An arginine on one of the target's helices gives this site its character, offering a positive charge to pair with and a long aliphatic stem to lie against. Nearby are a loop with exposed backbone and a leucine-rich helix close to the C-terminus. The target is a DUF971 domain-containing protein from Verrucomicrobiaceae, and the binder is a nanobody (VHH). Every structure here is predicted, and every change in binding is a model's estimate rather than a measurement.

Target sequence: MIHAPCMASAFAQATVIGNELAIAFADGEELYLPLPMLRRACPCASCQGEPDALGRVVKPVVELGPRAFDLVKIDPIGGYALQFGWGDGHATGLYSFDYLRQLSLLGE

Starting nanobody: QLQLVESGGGLVQAGGSLRLSCTASGSQTVWGWFRQGPGKEREFVAYIFIGDGYTYYADSVKGRFTISRDNAKNTLYLQMNSLKSEDTAVYYCAAIDRRNPGLFVWGKGTRVTVSS

Modelled complex:
């Protein structure tokens, strides 16, 4: 895989299919992640808040409108992550492939 | 590193209620409950997204169980109402560690036994 890091499972491509993102890796691994799940799990500080020393987050829960779940841009970053652009203009989340794999285990 | 400690399990009669708690010592992006009944595989029960508070439930518990969170106490709750014998299981708190998102962290589990 031409952009893969020296890891066991290099990123190959990502494609939106219906309401899901399909992610393929060079070894044939595939992930299928609902777009609302991806948006709700955005790891950036503005979405998750800043934890205190005890891991508590004091930032209020943020309400998301329907355009927040429209995936409009996918940018591979450094061979280790994807950055998404959403229909509400949000684009600050950096999703490592390890994180995406863990999210794919939800709802099995 | 994220650690999760459950409490609140016990013996309860069918039709009764029980509230489970899970206190976290770190930060997480997704936080929820799984369970493993006798002779069964571990199954998802409910989870909550930390960012917007959206909740998601397994079909078998919808309308009976409510997941909620006290952000100030970094504590997750599972209110279990209208309990059935089929709800007998070890209940596990689980979360994705925000600082190490390749790590799915599990609590030790708390036992719930529903008698008829």
């Amino acid at each position: 895989m031409i952009h893969a890091p020296c890891m066991a499972s290099a990123f190959a491509q990502a494609t939106v299919i219906g309401n899901e993102l399909a992610i393929a890796f060079a070894d044939g691994e595939e992930l299928y992640l609902p777009l609302p799940m991806l948006r709700r799990a955005c790891p950036c500080a503005s979405c998750q808040g800043e934890p205190d020393a005890l891991g508590r987050v004091v930032k209020p829960v943020v309400e998301l409108g329907p355009r927040a779940f429209d995936l409009v841009k996918i940018d591979p970053i450094g061979g280790y992550a994807l950055q998404f652009g959403w229909g509400d203009g949000h684009a600050t989340g950096l999703y490592s492939f390890d994180y995406l794999r863990q999210l794919s285990l939800l709802g099995e | 590193q994220l650690q999760l400690v459950e409490s609140g399990g016990g013996l309860v009669q069918a039709g009764g209620s029980l509230r489970l708690s899970c206190t976290a010592s770190g930060s997480q992006t997704v936080w929820g409950w799984f369970r493993q009944g006798p002779g069964k595989e571990r199954e998802f029960v409910a989870y909550i997204f930390i960012g917007d508070g959206y909740t998601y439930y397994a079909d078998s518990v919808k309308g009976r169980f409510t997941i909620s969170r006290d952000n100030a106490k970094n504590t997750l709750y599972l209110q279990m109402n209208s309990l059935k014998s089929e709800d007998t299981a070890v209940y596990y708190c689980a979360a994705i560690d925000r600082r190490n998102p390749g790590l799915f962290v599990w609590g030790k589990g708390t036992r719930v036994t529903v008698s008829s």

Residues are numbered sequentially along each chain, not by an antibody scheme. Each candidate is compared with the parent, the best design up to that point.

The first candidate, Phe49Asp, is far less likely to bind, by the model. In the parent, the nanobody's Phe49 rests against target Met37, Arg40 and Ala41; with aspartate, no reliable pose emerges. An acid beside an arginine can look attractive, but this position probably needs to cover nonpolar surface, including the arginine's stem.

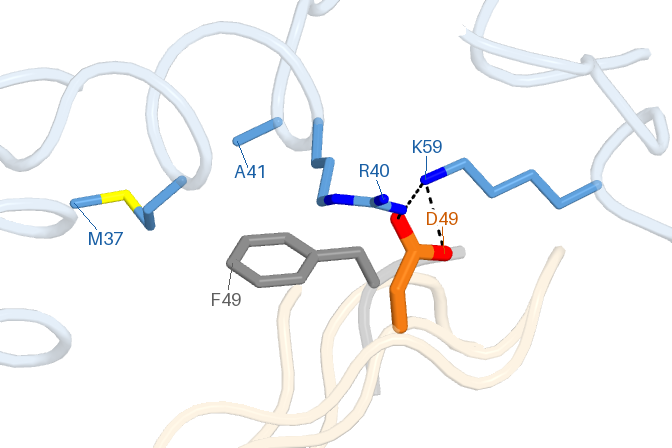
Phe49Asp, with the old side chain in gray, the new one in orange, and target Met37, Arg40, Ala41 and Lys59 in blue. Dashes in these pictures mark polar contacts in a single prediction; the text follows the consensus of the predictions, so the two can differ.

Gly26Ala is computed to be unfavorable. The glycine only grazes target Gly55, and the mutant cannot be placed with confidence. So faint a contact does not explain the loss.

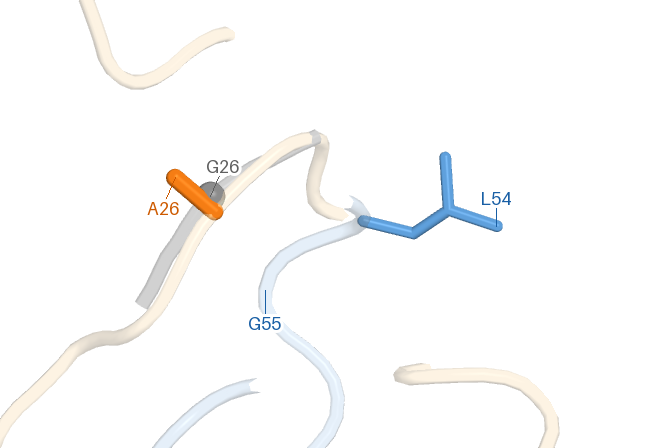
Gly26Ala, laid onto the parent's pose, near target Leu54 and Gly55.

With Gly102Ile, the model finds binding less likely. The backbone of the nanobody's Gly102 hydrogen-bonds to target Gln102, whereas the isoleucine version has no dependable pose. A bulky, branched side chain may not fit so close to the helix.

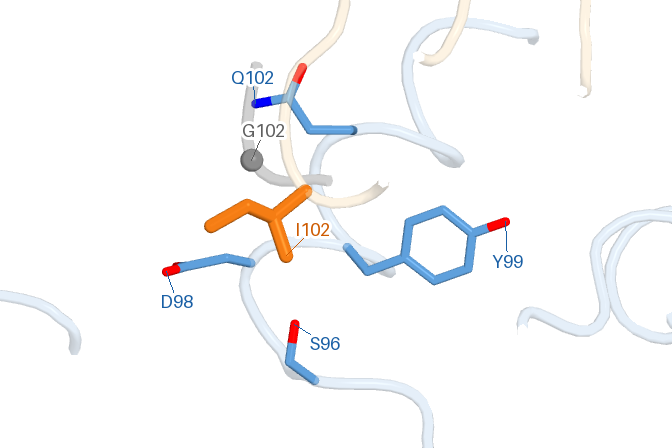
Gly102Ile beside target Ser96, Asp98, Tyr99 and Gln102.

Val30Gln comes out of the computation as unfavorable. Valine makes a hydrophobic contact with target Leu106, and glutamine leaves the complex uncertain. A longer side chain ending in a polar amide is plausibly a poor partner for leucine.

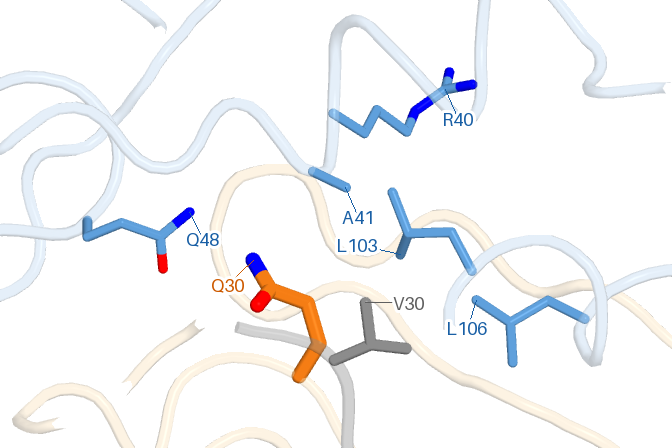
Val30Gln among target Arg40, Ala41, Gln48, Leu103 and Leu106.

Phe49Glu makes binding much less likely in the model. The ring that covered target Met37, Arg40 and Ala41 is gone, and no convincing pose remains. Glutamate reaches farther than aspartate yet fares similarly, suggesting that the trouble is charge on a nonpolar patch rather than length.

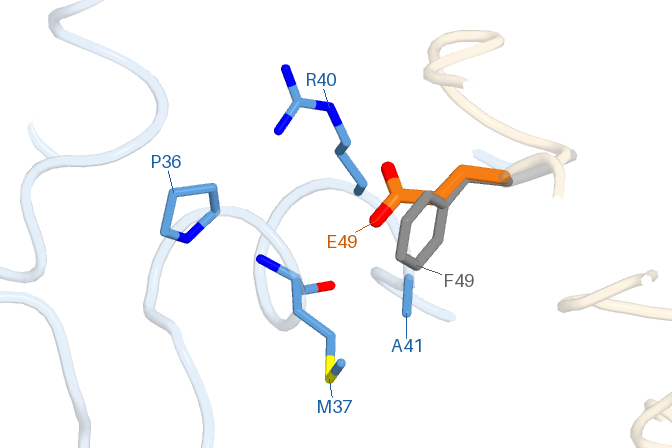
Phe49Glu, overlaid on the parent's pose, with target Pro36, Met37, Arg40 and Ala41.

The mutation Tyr47Ile is computed to be unfavorable. Tyrosine leans on target Leu106, while the shorter isoleucine finds no lasting partner. Elsewhere, the nanobody's Phe34 meets Leu106, its Arg98 meets target Pro51, and its Phe104 backbone bonds to target Gln102, but these gains apparently do not replace the aromatic ring.

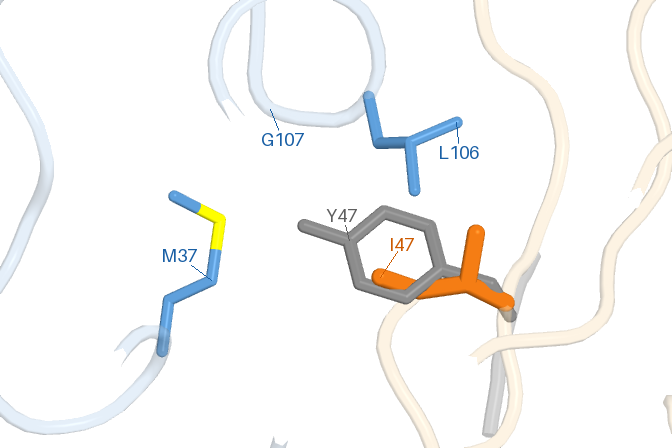
Tyr47Ile near target Met37, Leu106 and Gly107.

Phe104Ser is about as likely to bind as the parent, by the model, and is not kept. Phenylalanine lies against target Gln102 and Leu106; serine instead hydrogen-bonds to Gln102 through both backbone and side chain. The nanobody also gains a bond to target Lys59 and loses contacts with target Pro51 and Gly55. Polar bonding seems roughly to repay the lost packing.

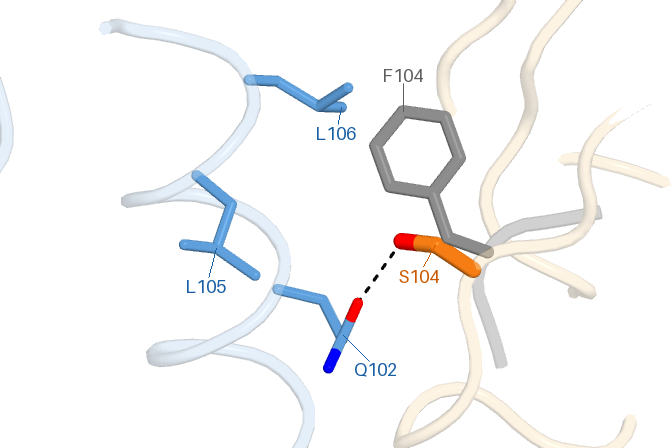
Phe104Ser alongside target Gln102, Leu105 and Leu106.

Gly51Arg is computed to be favorable, and this candidate becomes the parent. Glycine only brushes target Cys47, Gln48 and Val62. Arginine stretches along target Arg40, Cys47 and Leu64 and hydrogen-bonds to the backbone of Val62. Filling that space appears to outweigh the nearby positive charge of target Arg39, as well as the contacts lost between the nanobody's Asp52 and Leu64 and between its Asn74 and target Gly55.

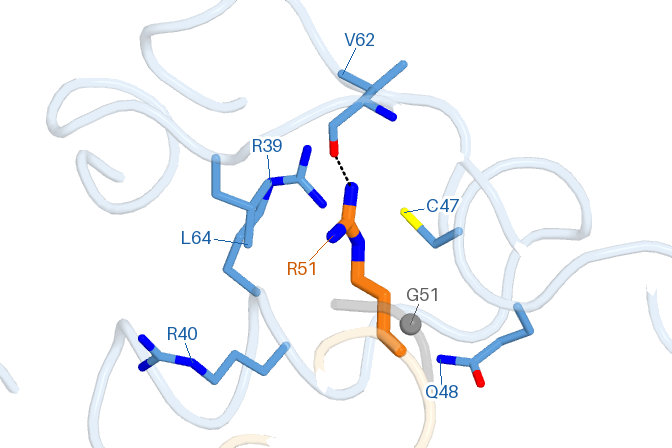
Gly51Arg with target Arg39, Arg40, Cys47, Gln48, Val62 and Leu64.

The computed effect of Gly102Ser is neutral, so glycine stays. In this parent the glycine sits loosely by target Asp98, Tyr99 and Gln102; serine touches Asp98 and makes a backbone hydrogen bond to Gln102. Taken with the isoleucine result, this suggests room for a small side chain but little reward for one.

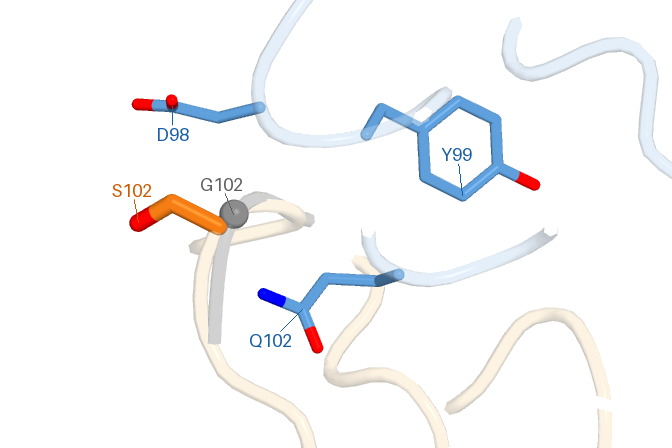
Gly102Ser beside target Asp98, Tyr99 and Gln102.

Ser27Val leaves the modelled likelihood of binding about the same and is set aside. Serine skims target Val57, whereas valine settles against target Pro51, and the nanobody's Phe34 picks up target Leu106. An added hydrophobic contact need not bring a predicted gain.

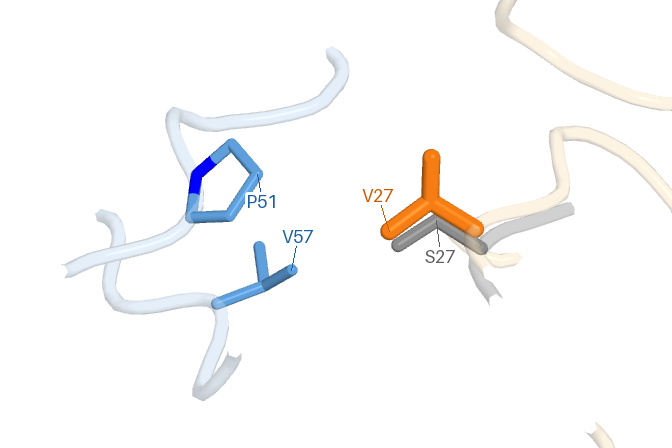
Ser27Val near target Pro51 and Val57.

The pair Asp52Ala/Pro101Tyr is computed to be strongly unfavorable. In the parent, Asp52 lies against target Arg40 and forms a salt bridge with it, while Pro101 sits on target Tyr99. The candidate has no trustworthy pose. Losing the charge pair could be responsible, as could exchanging a compact, rigid proline for a large ring; the two cannot be separated here.

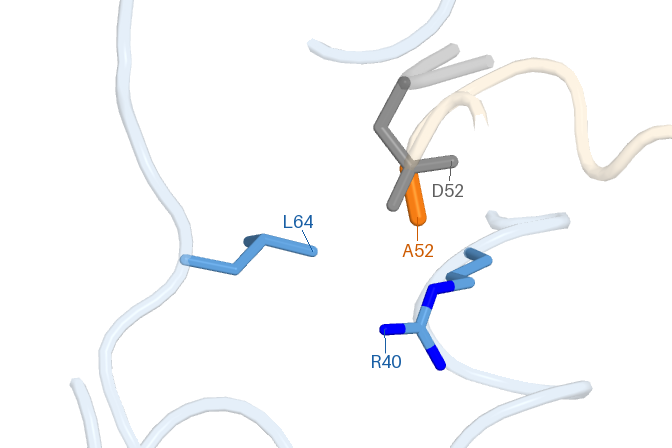
Asp52Ala from the double mutant, laid onto the parent's pose, with target Arg40 and Leu64.

Phe49Ile/Phe104Met is more likely to bind, by the model, and both mutations are carried forward. Ile49 keeps a nonpolar contact with target Arg40 but gives up Met37 and Ala41. Met104 covers target Gln102, Leu105 and Leu106, as phenylalanine does in the parent, and adds a backbone hydrogen bond to Gln102. The nanobody's Phe34 and Phe44 now reach Leu106, although its Asp52 no longer packs against Arg40 and its Arg98 loses a bond to target Gln48. The interface may be settling closer to the leucines, but neither mutation can be credited alone.

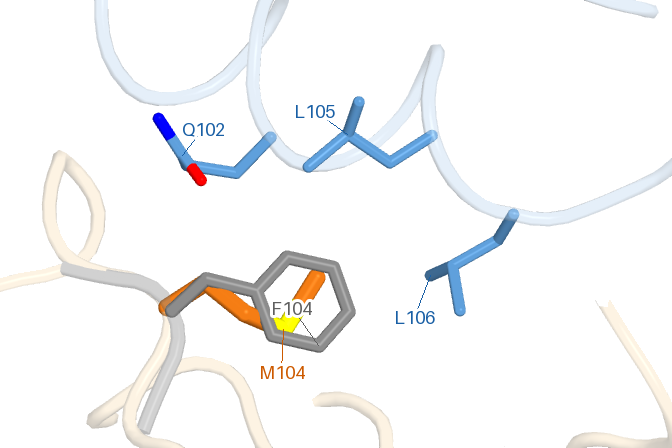
Phe104Met from the double mutant, with target Gln102, Leu105 and Leu106.

Met104Ile is computed to be highly unfavorable. Isoleucine still touches target Gln102 but loses the backbone hydrogen bond and both Leu105 and Leu106, and new contacts elsewhere with target Met37, Arg40 and Glu108 do not compensate. At this position phenylalanine offers leucine packing, serine offers hydrogen bonds and methionine offers both. Isoleucine, perhaps because it branches next to the backbone, offers neither.

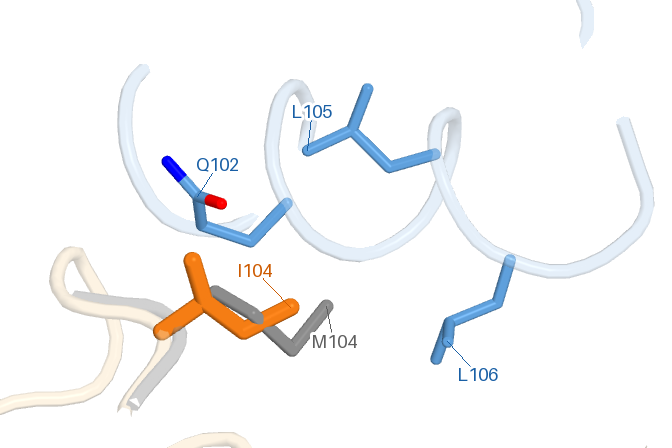
Met104Ile alongside target Gln102, Leu105 and Leu106.

For Leu103Tyr, the model finds binding about equally likely, and the parent stands. Either side chain makes only glancing contact with target Gln102, so the larger ring seems to have little to work with. The nanobody's Asp52 regains its packing against target Arg40, to no evident effect.

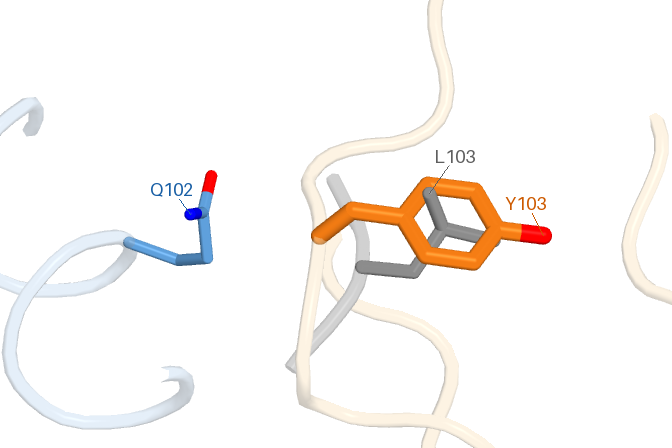
Leu103Tyr near target Gln102.

Asp97Gly is computed to be favorable and joins the parent. Neither residue holds a steady contact with the target. Elsewhere, the nanobody's Thr29 comes to rest on target Ala41, and its Gly102 loses the backbone bond to target Gln102. These contacts do not clearly explain the gain; removing a charge or freeing the backbone may help the loop seat its other residues.

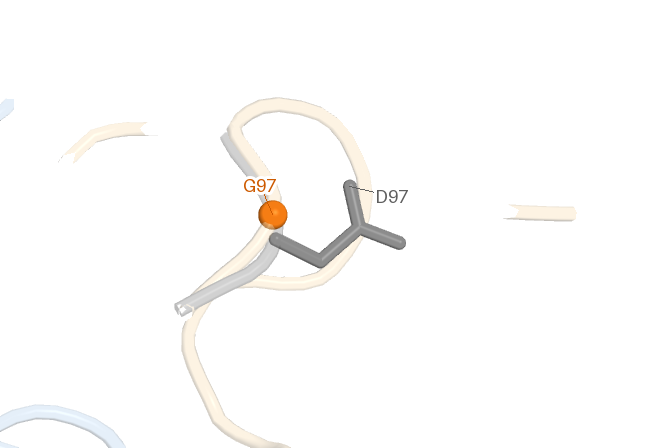
Asp97Gly, with no target residue close enough to be drawn.

The reversion Arg51Gly is far less likely to bind, according to the model. Arginine hydrogen-bonds to the backbone of target Cys47 and Val62 and lies against Cys47 and Leu64, while glycine scarcely reaches Cys47, Gln48 and Val61. The nanobody's Ile49 takes over from Thr29 at target Ala41, and its Asp59 loses a bond to target Glu108. Tested in both directions, the arginine looks like a central anchor.

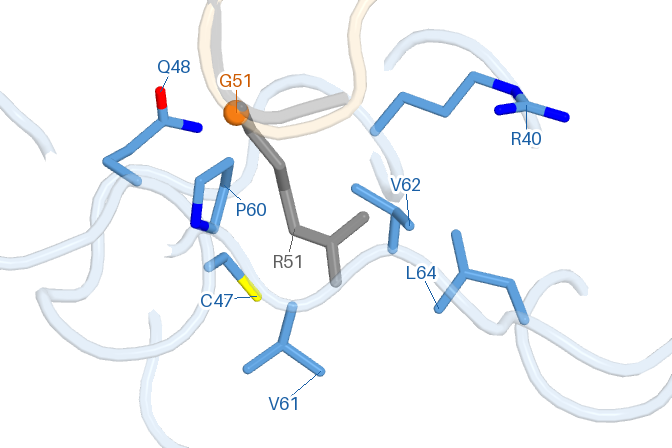
Arg51Gly among target Arg40, Cys47, Gln48, Val61, Val62 and Leu64.

Gly26Ala, tried on the present parent, is computed to be neutral and is not adopted. Neither residue engages the target consistently, though the nanobody's Thr29 slips off target Ala41. The same mutation was unfavorable in the starting design, a reminder that an outcome depends on the sequence around it.

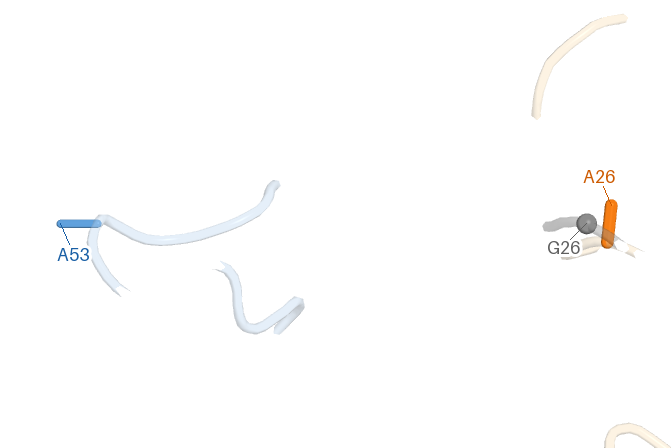
Gly26Ala near target Ala53.

With Ile50Phe, the modelled chance of binding is essentially unchanged, and isoleucine stays. Isoleucine has no stable target contact, and phenylalanine just grazes target Val57. Although both its neighbors engage the target, this side chain probably points away from the main interface.

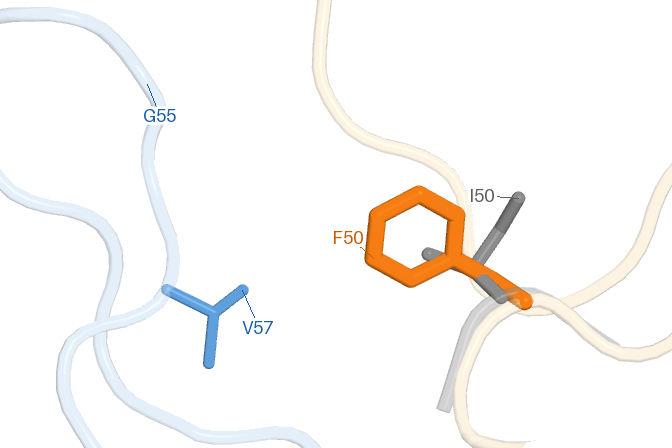
Ile50Phe near target Gly55 and Val57.

The best design overall carries Phe49Ile/Gly51Arg/Asp97Gly/Phe104Met. By the model, it is far more likely to bind than the starting nanobody, and its interface is predicted with confidence.

Final nanobody: QLQLVESGGGLVQAGGSLRLSCTASGSQTVWGWFRQGPGKEREFVAYIIIRDGYTYYADSVKGRFTISRDNAKNTLYLQMNSLKSEDTAVYYCAAIGRRNPGLMVWGKGTRVTVSS

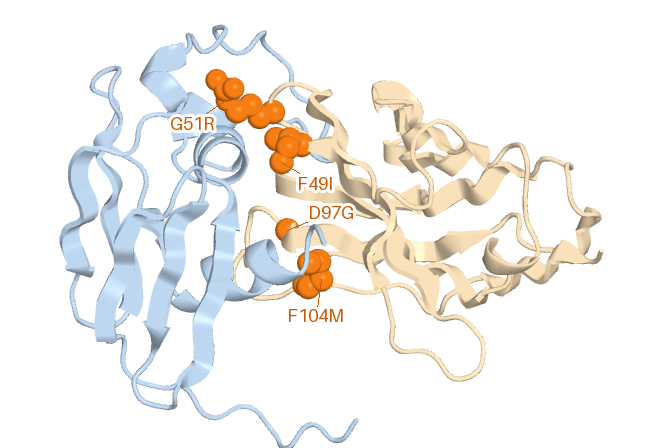
The whole final complex, with the target in pale blue, the nanobody in pale orange and the side chains that differ from the start as orange spheres.

The predictions favor a binder that meets both faces of target Arg40, with a hydrophobic residue at 49 and Tyr54 against its side chain, and Asp52 paired with its charge. Next to these, they favor arginine at binder position 51, long enough to lie on target Leu64 and to hydrogen-bond to the backbone of Cys47 and Val62.

Around target Leu106, the preferred surface is nonpolar and aromatic, built from the binder's Val30, Phe34, Phe44, Tyr47 and Met104, the last of which also bonds through its backbone to target Gln102. The binder's Ile96 and Pro101 cover target Tyr99, and its Arg98 reaches target Gln48, Gly49 and Pro51, with glycine preferred to aspartate at the adjoining position 97.

The predictions argue against an acid at binder position 49, glutamine at 30, glycine at 51, isoleucine at 47, 102 or 104, and the combination Asp52Ala/Pro101Tyr. The larger side chains tried at 27, 50 and 103 make little difference. What they favor most clearly is reach toward the target's exposed backbone, with nonpolar cover kept over its arginine stem and its leucines.